Student: How does a nanobody grip a helical surface where oily side chains lie among charged ones, without burying a polar group that has no partner? The target is a Sel1 repeat family protein from an unclassified Limnohabitans.

Its sequence is: MRGESITLSPLFQSVPEEIQWHQTDANLGYTKAQHRLGLLYLESAIDAGELYQAYKWLFISVALGNETARYDLVEVNTRLDYDQINEAYQLAEDWFEEKFDEEFERDESSWSLELLKWRFALPLVN

The starting nanobody is: QVQLQESGGGLVQPGGSLRLSCAASGTLFRIHNMGWYRQAPGKERELVASIDFFGGTVYAESVEGRFTISRDNVKNTLYLQMNSLKPEDTAMYYCRDEIFGSWGQGTQVTVSS

Tutor: Shape and chemistry have to match together. Every structure and every verdict on binding here comes from computation, not experiment. Each candidate is compared with the reference, the best design so far. Numbering runs sequentially along each chain, with no antibody scheme, and mutations are always in the binder.

Student: What does p.Ile99Val do in CDR3?

Tutor: The starting design has no reliable pose, so Ile99 has no known partners. The mutation is predicted to be deleterious. Valine is one carbon smaller, but this candidate also lacks a trustworthy pose, so contacts cannot explain the drop.

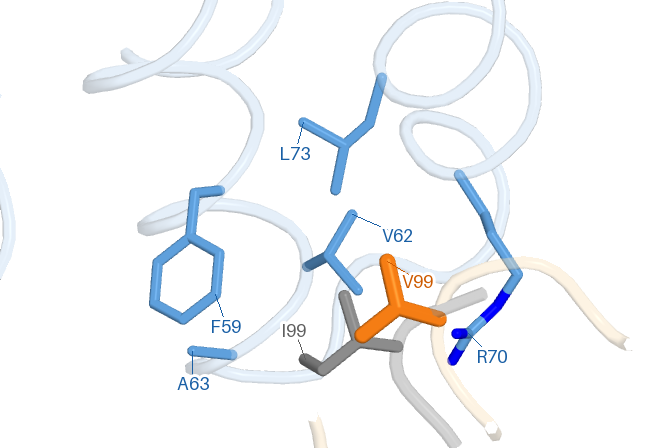
Close-up of p.Ile99Val with target Phe59, Ala63 and Arg70, showing the old side chain in gray, the new in orange and target residues in blue. The close-ups each come from a single predicted structure, whose polar contacts are dashed; some don't hold up in repeat predictions, and the text doesn't count them.

Student: And p.Phe53Tyr, in CDR2?

Tutor: Phe53 has no established contacts either. The candidate scores below the reference. Its ring gains a hydroxyl, but where that group would sit is uncertain.

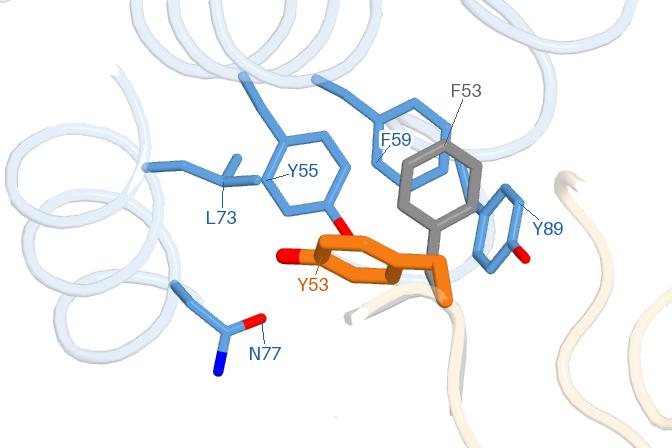
The p.Phe53Tyr mutation with target Tyr55, Phe59 and Leu73.

Student: What about the same swap in CDR3, p.Phe100Tyr?

Tutor: What the binder's Phe100 touches is unknown at this stage. Predicted binding is weaker with tyrosine, and no dependable pose emerges to show why.

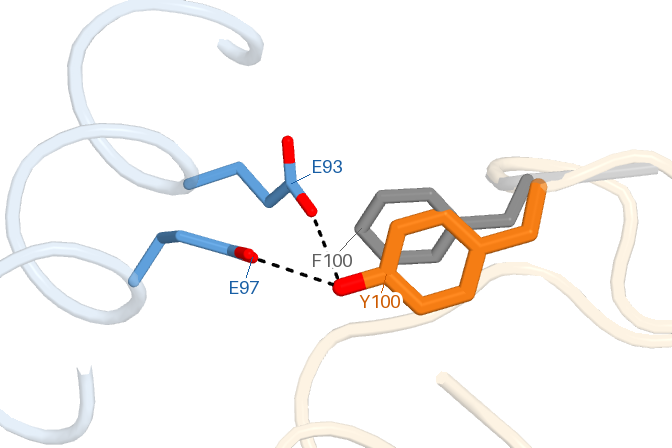
The p.Phe100Tyr mutation with target Glu93 and Glu97.

Student: How does p.Arg30Gln + p.Asn33Asp fare in CDR1?

Tutor: Neither original residue has a defined partner. The pair is less likely to bind, by the model. It removes a positive charge and adds a negative one, but the binder remains unplaced and the two effects cannot be separated.

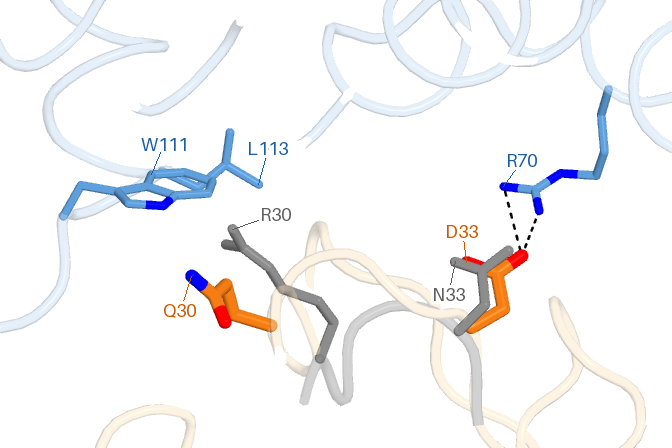
The p.Arg30Gln + p.Asn33Asp pair with target Arg70, Trp111 and Leu113.

Student: Suppose CDR2 takes p.Phe54Thr?

Tutor: Phe54's surroundings are unresolved. This change is predicted to be deleterious. A broad ring becomes a small polar group, though no credible interface ties that to the result.

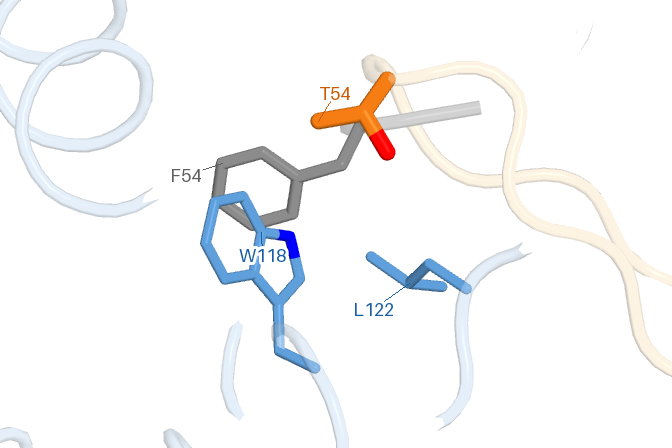
The p.Phe54Thr mutation with target Trp118 and Leu122.

Student: What happens with p.Gly101Thr?

Tutor: Gly101, in CDR3, cannot yet be placed against the target. Threonine scores below it. A branched side chain restricts a backbone that glycine leaves flexible, but with the pose still uncertain, the cause is open.

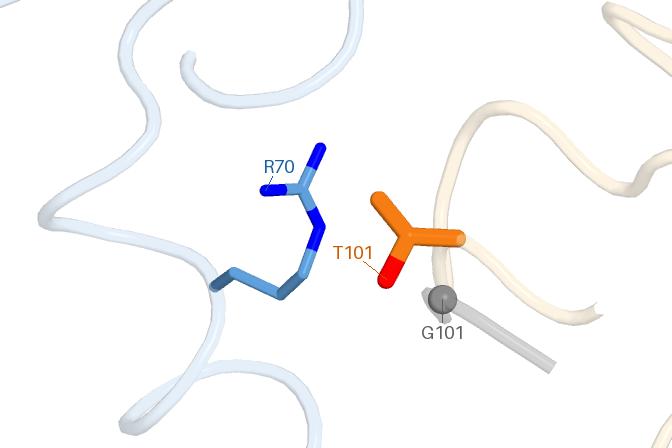
The p.Gly101Thr mutation with target Arg70.

Student: And p.Gly56Tyr + p.Ile99Phe, across CDR2 and CDR3?

Tutor: Neither position has assignable contacts. Predicted binding is weaker. Two added aromatic rings fail to settle the binder, and neither can be blamed individually.

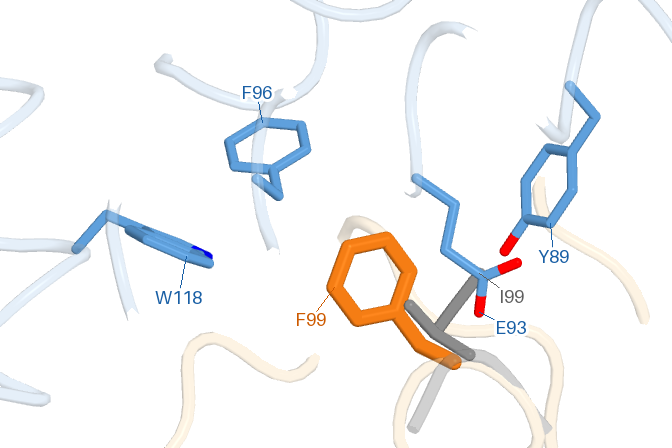
The p.Ile99Phe mutation with target Tyr89, Phe96 and Trp118.

Student: What does reversing a charge with p.Arg30Asp do?

Tutor: Arg30 has no identifiable partner so far. By the model, the aspartate version is less likely to bind. It yields no convincing pose, so I cannot point to a particular repulsion.

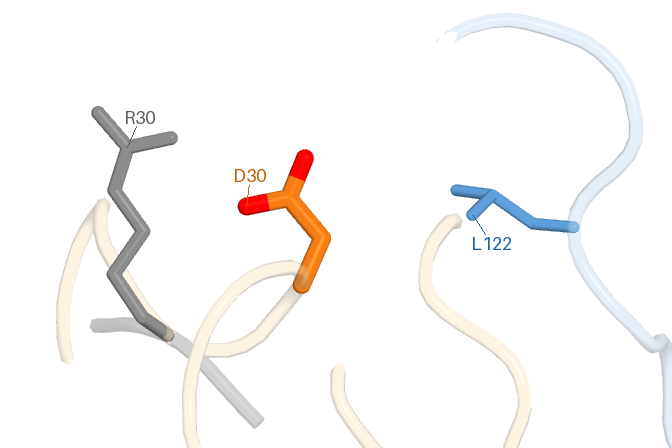
The p.Arg30Asp mutation with target Leu122.

Student: How about p.Arg30Ile + p.Gly101Glu?

Tutor: Again, the original contacts are unknown. The candidate scores below the reference, which is still the starting design. It makes CDR1 oilier and CDR3 more acidic, without an interface firm enough to interpret.

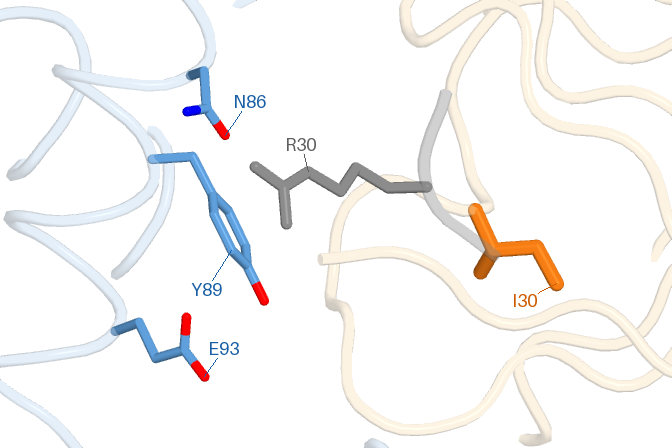
The p.Arg30Ile mutation with target Asn86, Tyr89 and Glu93.

Student: What comes of p.Leu28Pro in CDR1?

Tutor: Leu28 has no reliable position against the target. The mutation is predicted to be strongly beneficial, and this candidate becomes the reference. A confident pose appears, with Pro28 resting against target Tyr89. Proline limits backbone motion and packs well on aromatic rings, so it may both shape CDR1 for this surface and supply a contact.

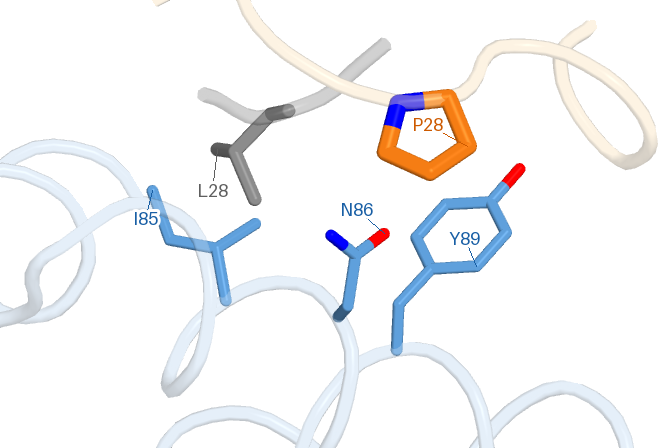
The p.Leu28Pro mutation with target Ile85, Asn86 and Tyr89.

Student: With Pro28 in place, what does p.Phe53Tyr + p.Phe100Tyr do?

Tutor: Binder Phe53 lies against target Trp118, and binder Phe100 against target Leu73, Val74 and Asn77. Predicted binding is far weaker, and the pose is no longer dependable. Burying a hydroxyl without a partner is costly, which may apply at either ring; this pair cannot tell us which.

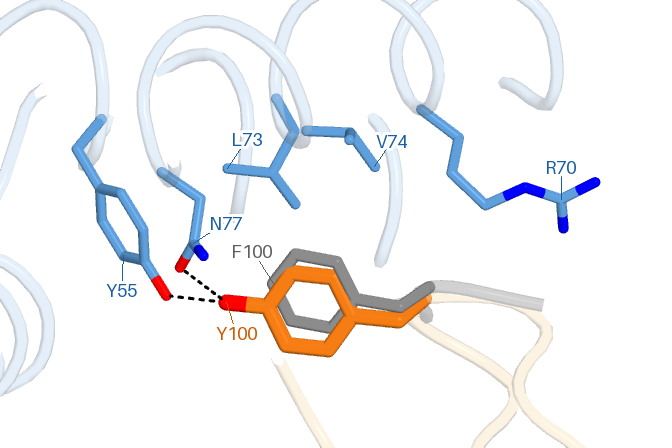
The p.Phe100Tyr mutation with target Leu73, Val74 and Asn77.

Student: And p.Pro28Val + p.Phe53Ser?

Tutor: Pro28 contacts target Tyr89, while Phe53 contacts target Trp118. The candidate scores far below the reference and cannot be placed confidently. Valine lacks proline's backbone constraint and serine lacks phenylalanine's broad face, so either loss, or both, could be responsible.

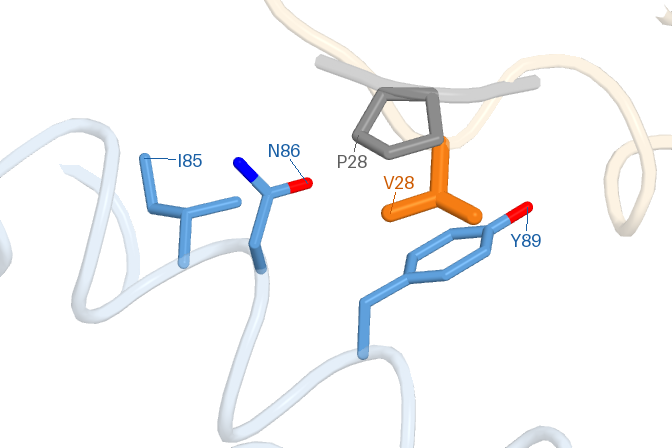
The p.Pro28Val mutation with target Ile85, Asn86 and Tyr89, the variant overlaid on the earlier pose.

Student: What is the outcome for p.Phe54Arg + p.Gly101Ala?

Tutor: Binder Phe54 sits against the target's Phe100 and Trp118, and Gly101 only grazes target Arg70. The pair is predicted to be beneficial and carries forward as the reference. Arg54 keeps the contact with target Phe100 but gives up Trp118 and approaches target Arg119, a like charge. Ala101 packs against Arg70. Elsewhere, binder Ile31 gains target Ala92, and binder Phe53 gains target Phe100. Closer packing may outweigh the repulsion, though neither mutation can take the credit alone.

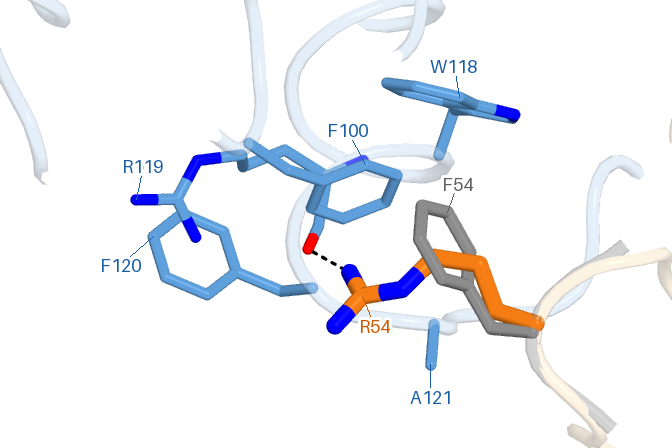
The p.Phe54Arg mutation with target Phe100, Trp118 and Arg119.

Student: What if this reference takes p.Ile99Tyr?

Tutor: Ile99 nestles against target Phe59 and Ala63, and its backbone hydrogen-bonds to target Arg70. The candidate is much less likely to bind, by the model, and loses its defined pose. Tyrosine is probably too bulky or polar here. Since the smaller valine also scored lower, albeit in a design with no clear pose, the spot may need isoleucine's particular shape.

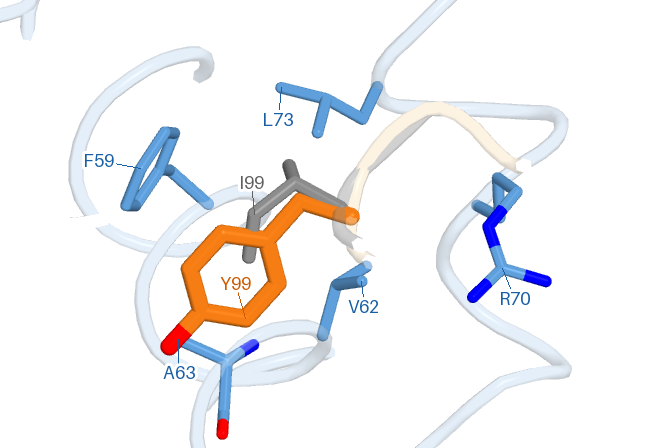
The p.Ile99Tyr mutation with target Phe59, Ala63 and Arg70, the variant overlaid on the earlier pose.

Student: What about p.Arg30Ile by itself?

Tutor: Arg30 forms a salt bridge with target Glu93 and a backbone hydrogen bond to target Tyr89. Replacing it is predicted to be strongly deleterious. Ile30 makes no lasting contact with the target. Binder Pro28 loses Tyr89, and binder Ile31 loses both its backbone bond to Tyr89 and its packing on target Ala92, although binder Phe53 picks up Glu93. Isoleucine still has a backbone, so those lost bonds suggest that the whole loop shifts without arginine to tether it.

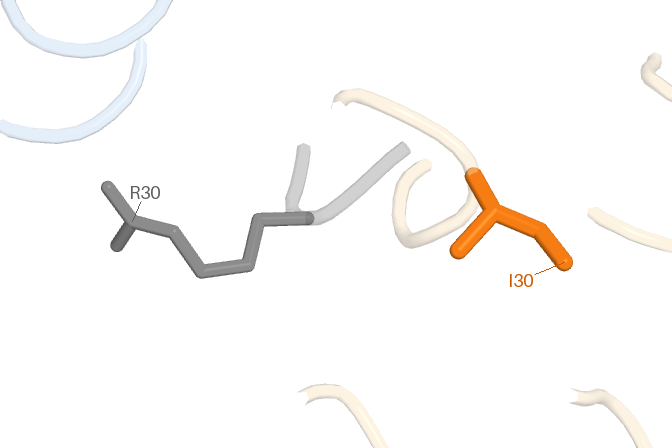
The p.Arg30Ile mutation, with the old binder overlaid on the new pose and no target residue close enough to draw.

Student: And p.Phe100Tyr alone, on the current reference?

Tutor: The binder's Phe100 is seated on target Leu73, Val74 and Asn77. Predicted binding is far weaker, with no trustworthy pose left. This isolates a single hydroxyl as enough to upset the modelled interface. It probably crowds the largely nonpolar patch or is buried unsatisfied, which fits both earlier candidates carrying this tyrosine.

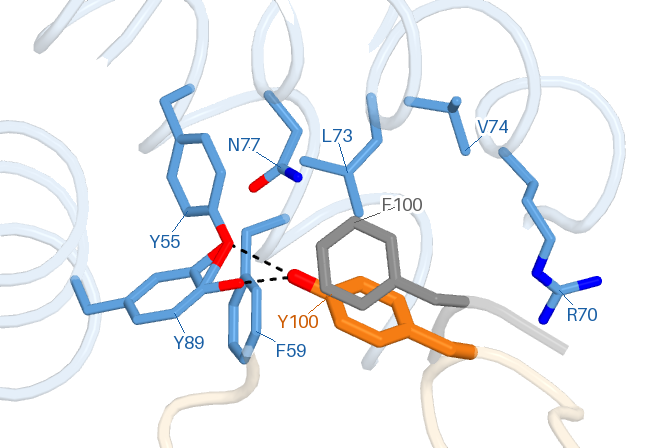
The p.Phe100Tyr mutation with target Leu73, Val74 and Asn77.

Student: How does p.Phe29Met fare in CDR1?

Tutor: Phe29 only brushes target Tyr89. The candidate scores above the reference and replaces it. Met29 touches Tyr89 just as lightly, so the contacts do not explain the gain. A flexible side chain might help the loop settle, but that is conjecture.

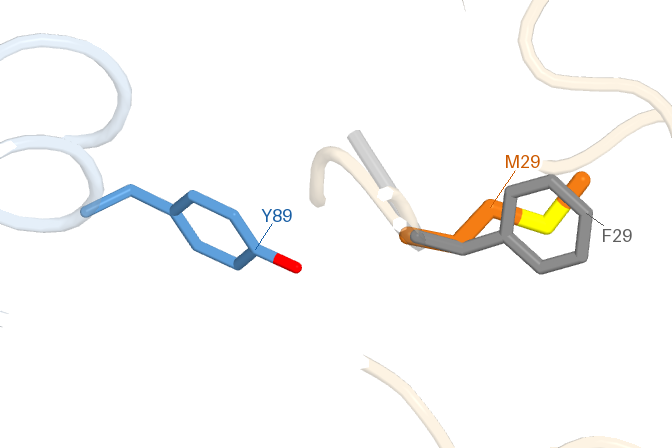
The p.Phe29Met mutation with target Tyr89.

Student: What does p.Arg30Lys + p.Ala101Tyr do?

Tutor: In this reference, Arg30 packs along target Tyr89 and Glu93, keeping its backbone bond to the first and its salt bridge to the second. Ala101 rests on target Arg70. The pair is predicted to be strongly deleterious.

Lys30 retains the backbone bond and bridges to target Glu93 and Glu97, but stops packing on Tyr89. Tyr101 packs on Arg70 and hydrogen-bonds to it and to target Glu67. Binder Pro28 gains a backbone bond to Tyr89, and binder Arg54 reaches target Ala121. However, binder His32 loses its hydrogen bond to Tyr89, and binder Phe100 loses target Val74. The new polar contacts may be poor compensation for a disturbed fit, since exposed ones compete with water. Neither mutation is isolated.

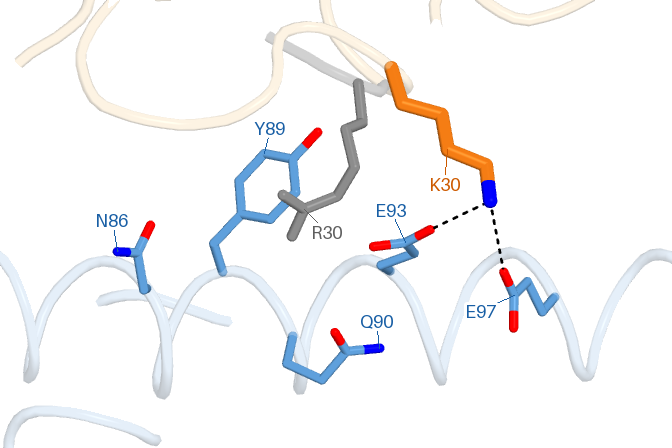
The p.Arg30Lys mutation with target Tyr89, Glu93 and Glu97.

Student: Which design comes out best overall?

Tutor: The one carrying p.Leu28Pro + p.Phe29Met + p.Phe54Arg + p.Gly101Ala. Its modelled interface is confident, and its predicted binding is far stronger than that of the starting design.

Its sequence is: QVQLQESGGGLVQPGGSLRLSCAASGTPMRIHNMGWYRQAPGKERELVASIDFRGGTVYAESVEGRFTISRDNVKNTLYLQMNSLKPEDTAMYYCRDEIFASWGQGTQVTVSS

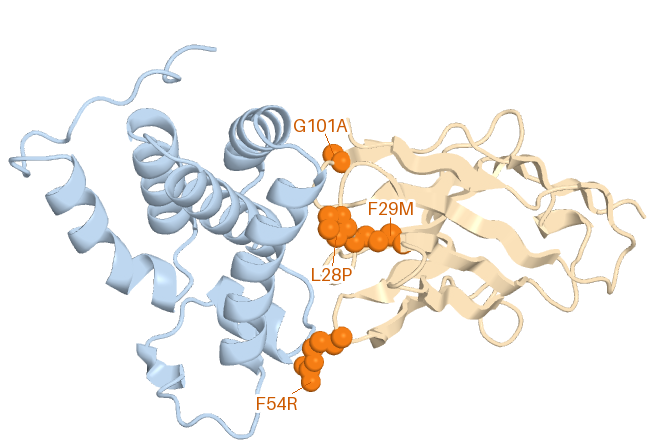
The whole final complex, with the target in pale blue, the binder in pale orange and side chains that differ from the start as orange spheres.

Student: So what does this target want from a binder?

Tutor: The predictions favor a CDR1 shaped around target Tyr89. Binder Pro28 packs on target Tyr82 and Tyr89. Binder Arg30, Ile31 and His32 all hydrogen-bond to Tyr89, the first two through their backbones. Arg30 supplies a long, positive side chain for target Glu93, while Ile31 covers target Phe59, Glu93 and Phe96. Methionine is preferred to phenylalanine at binder position 29, for unclear reasons.

In CDR3, they favor closely fitted nonpolar side chains: Ile99 against target Phe59 and Ala63, Phe100 against target Leu73, Val74 and Asn77, and a small Ala101 against target Arg70. The backbones of binder Glu98 and Ile99 also hydrogen-bond to that arginine.

In CDR2, aromatic Phe53 meets the target's Phe100 and Trp118. Binder Arg54 hydrogen-bonds to the backbone of target Arg119 despite their like charges, though its benefit is seen only together with Ala101.

The predictions argue against tyrosine at binder positions 99 and 100, against giving up Arg30, and against adding polar contacts at the expense of the packing already there.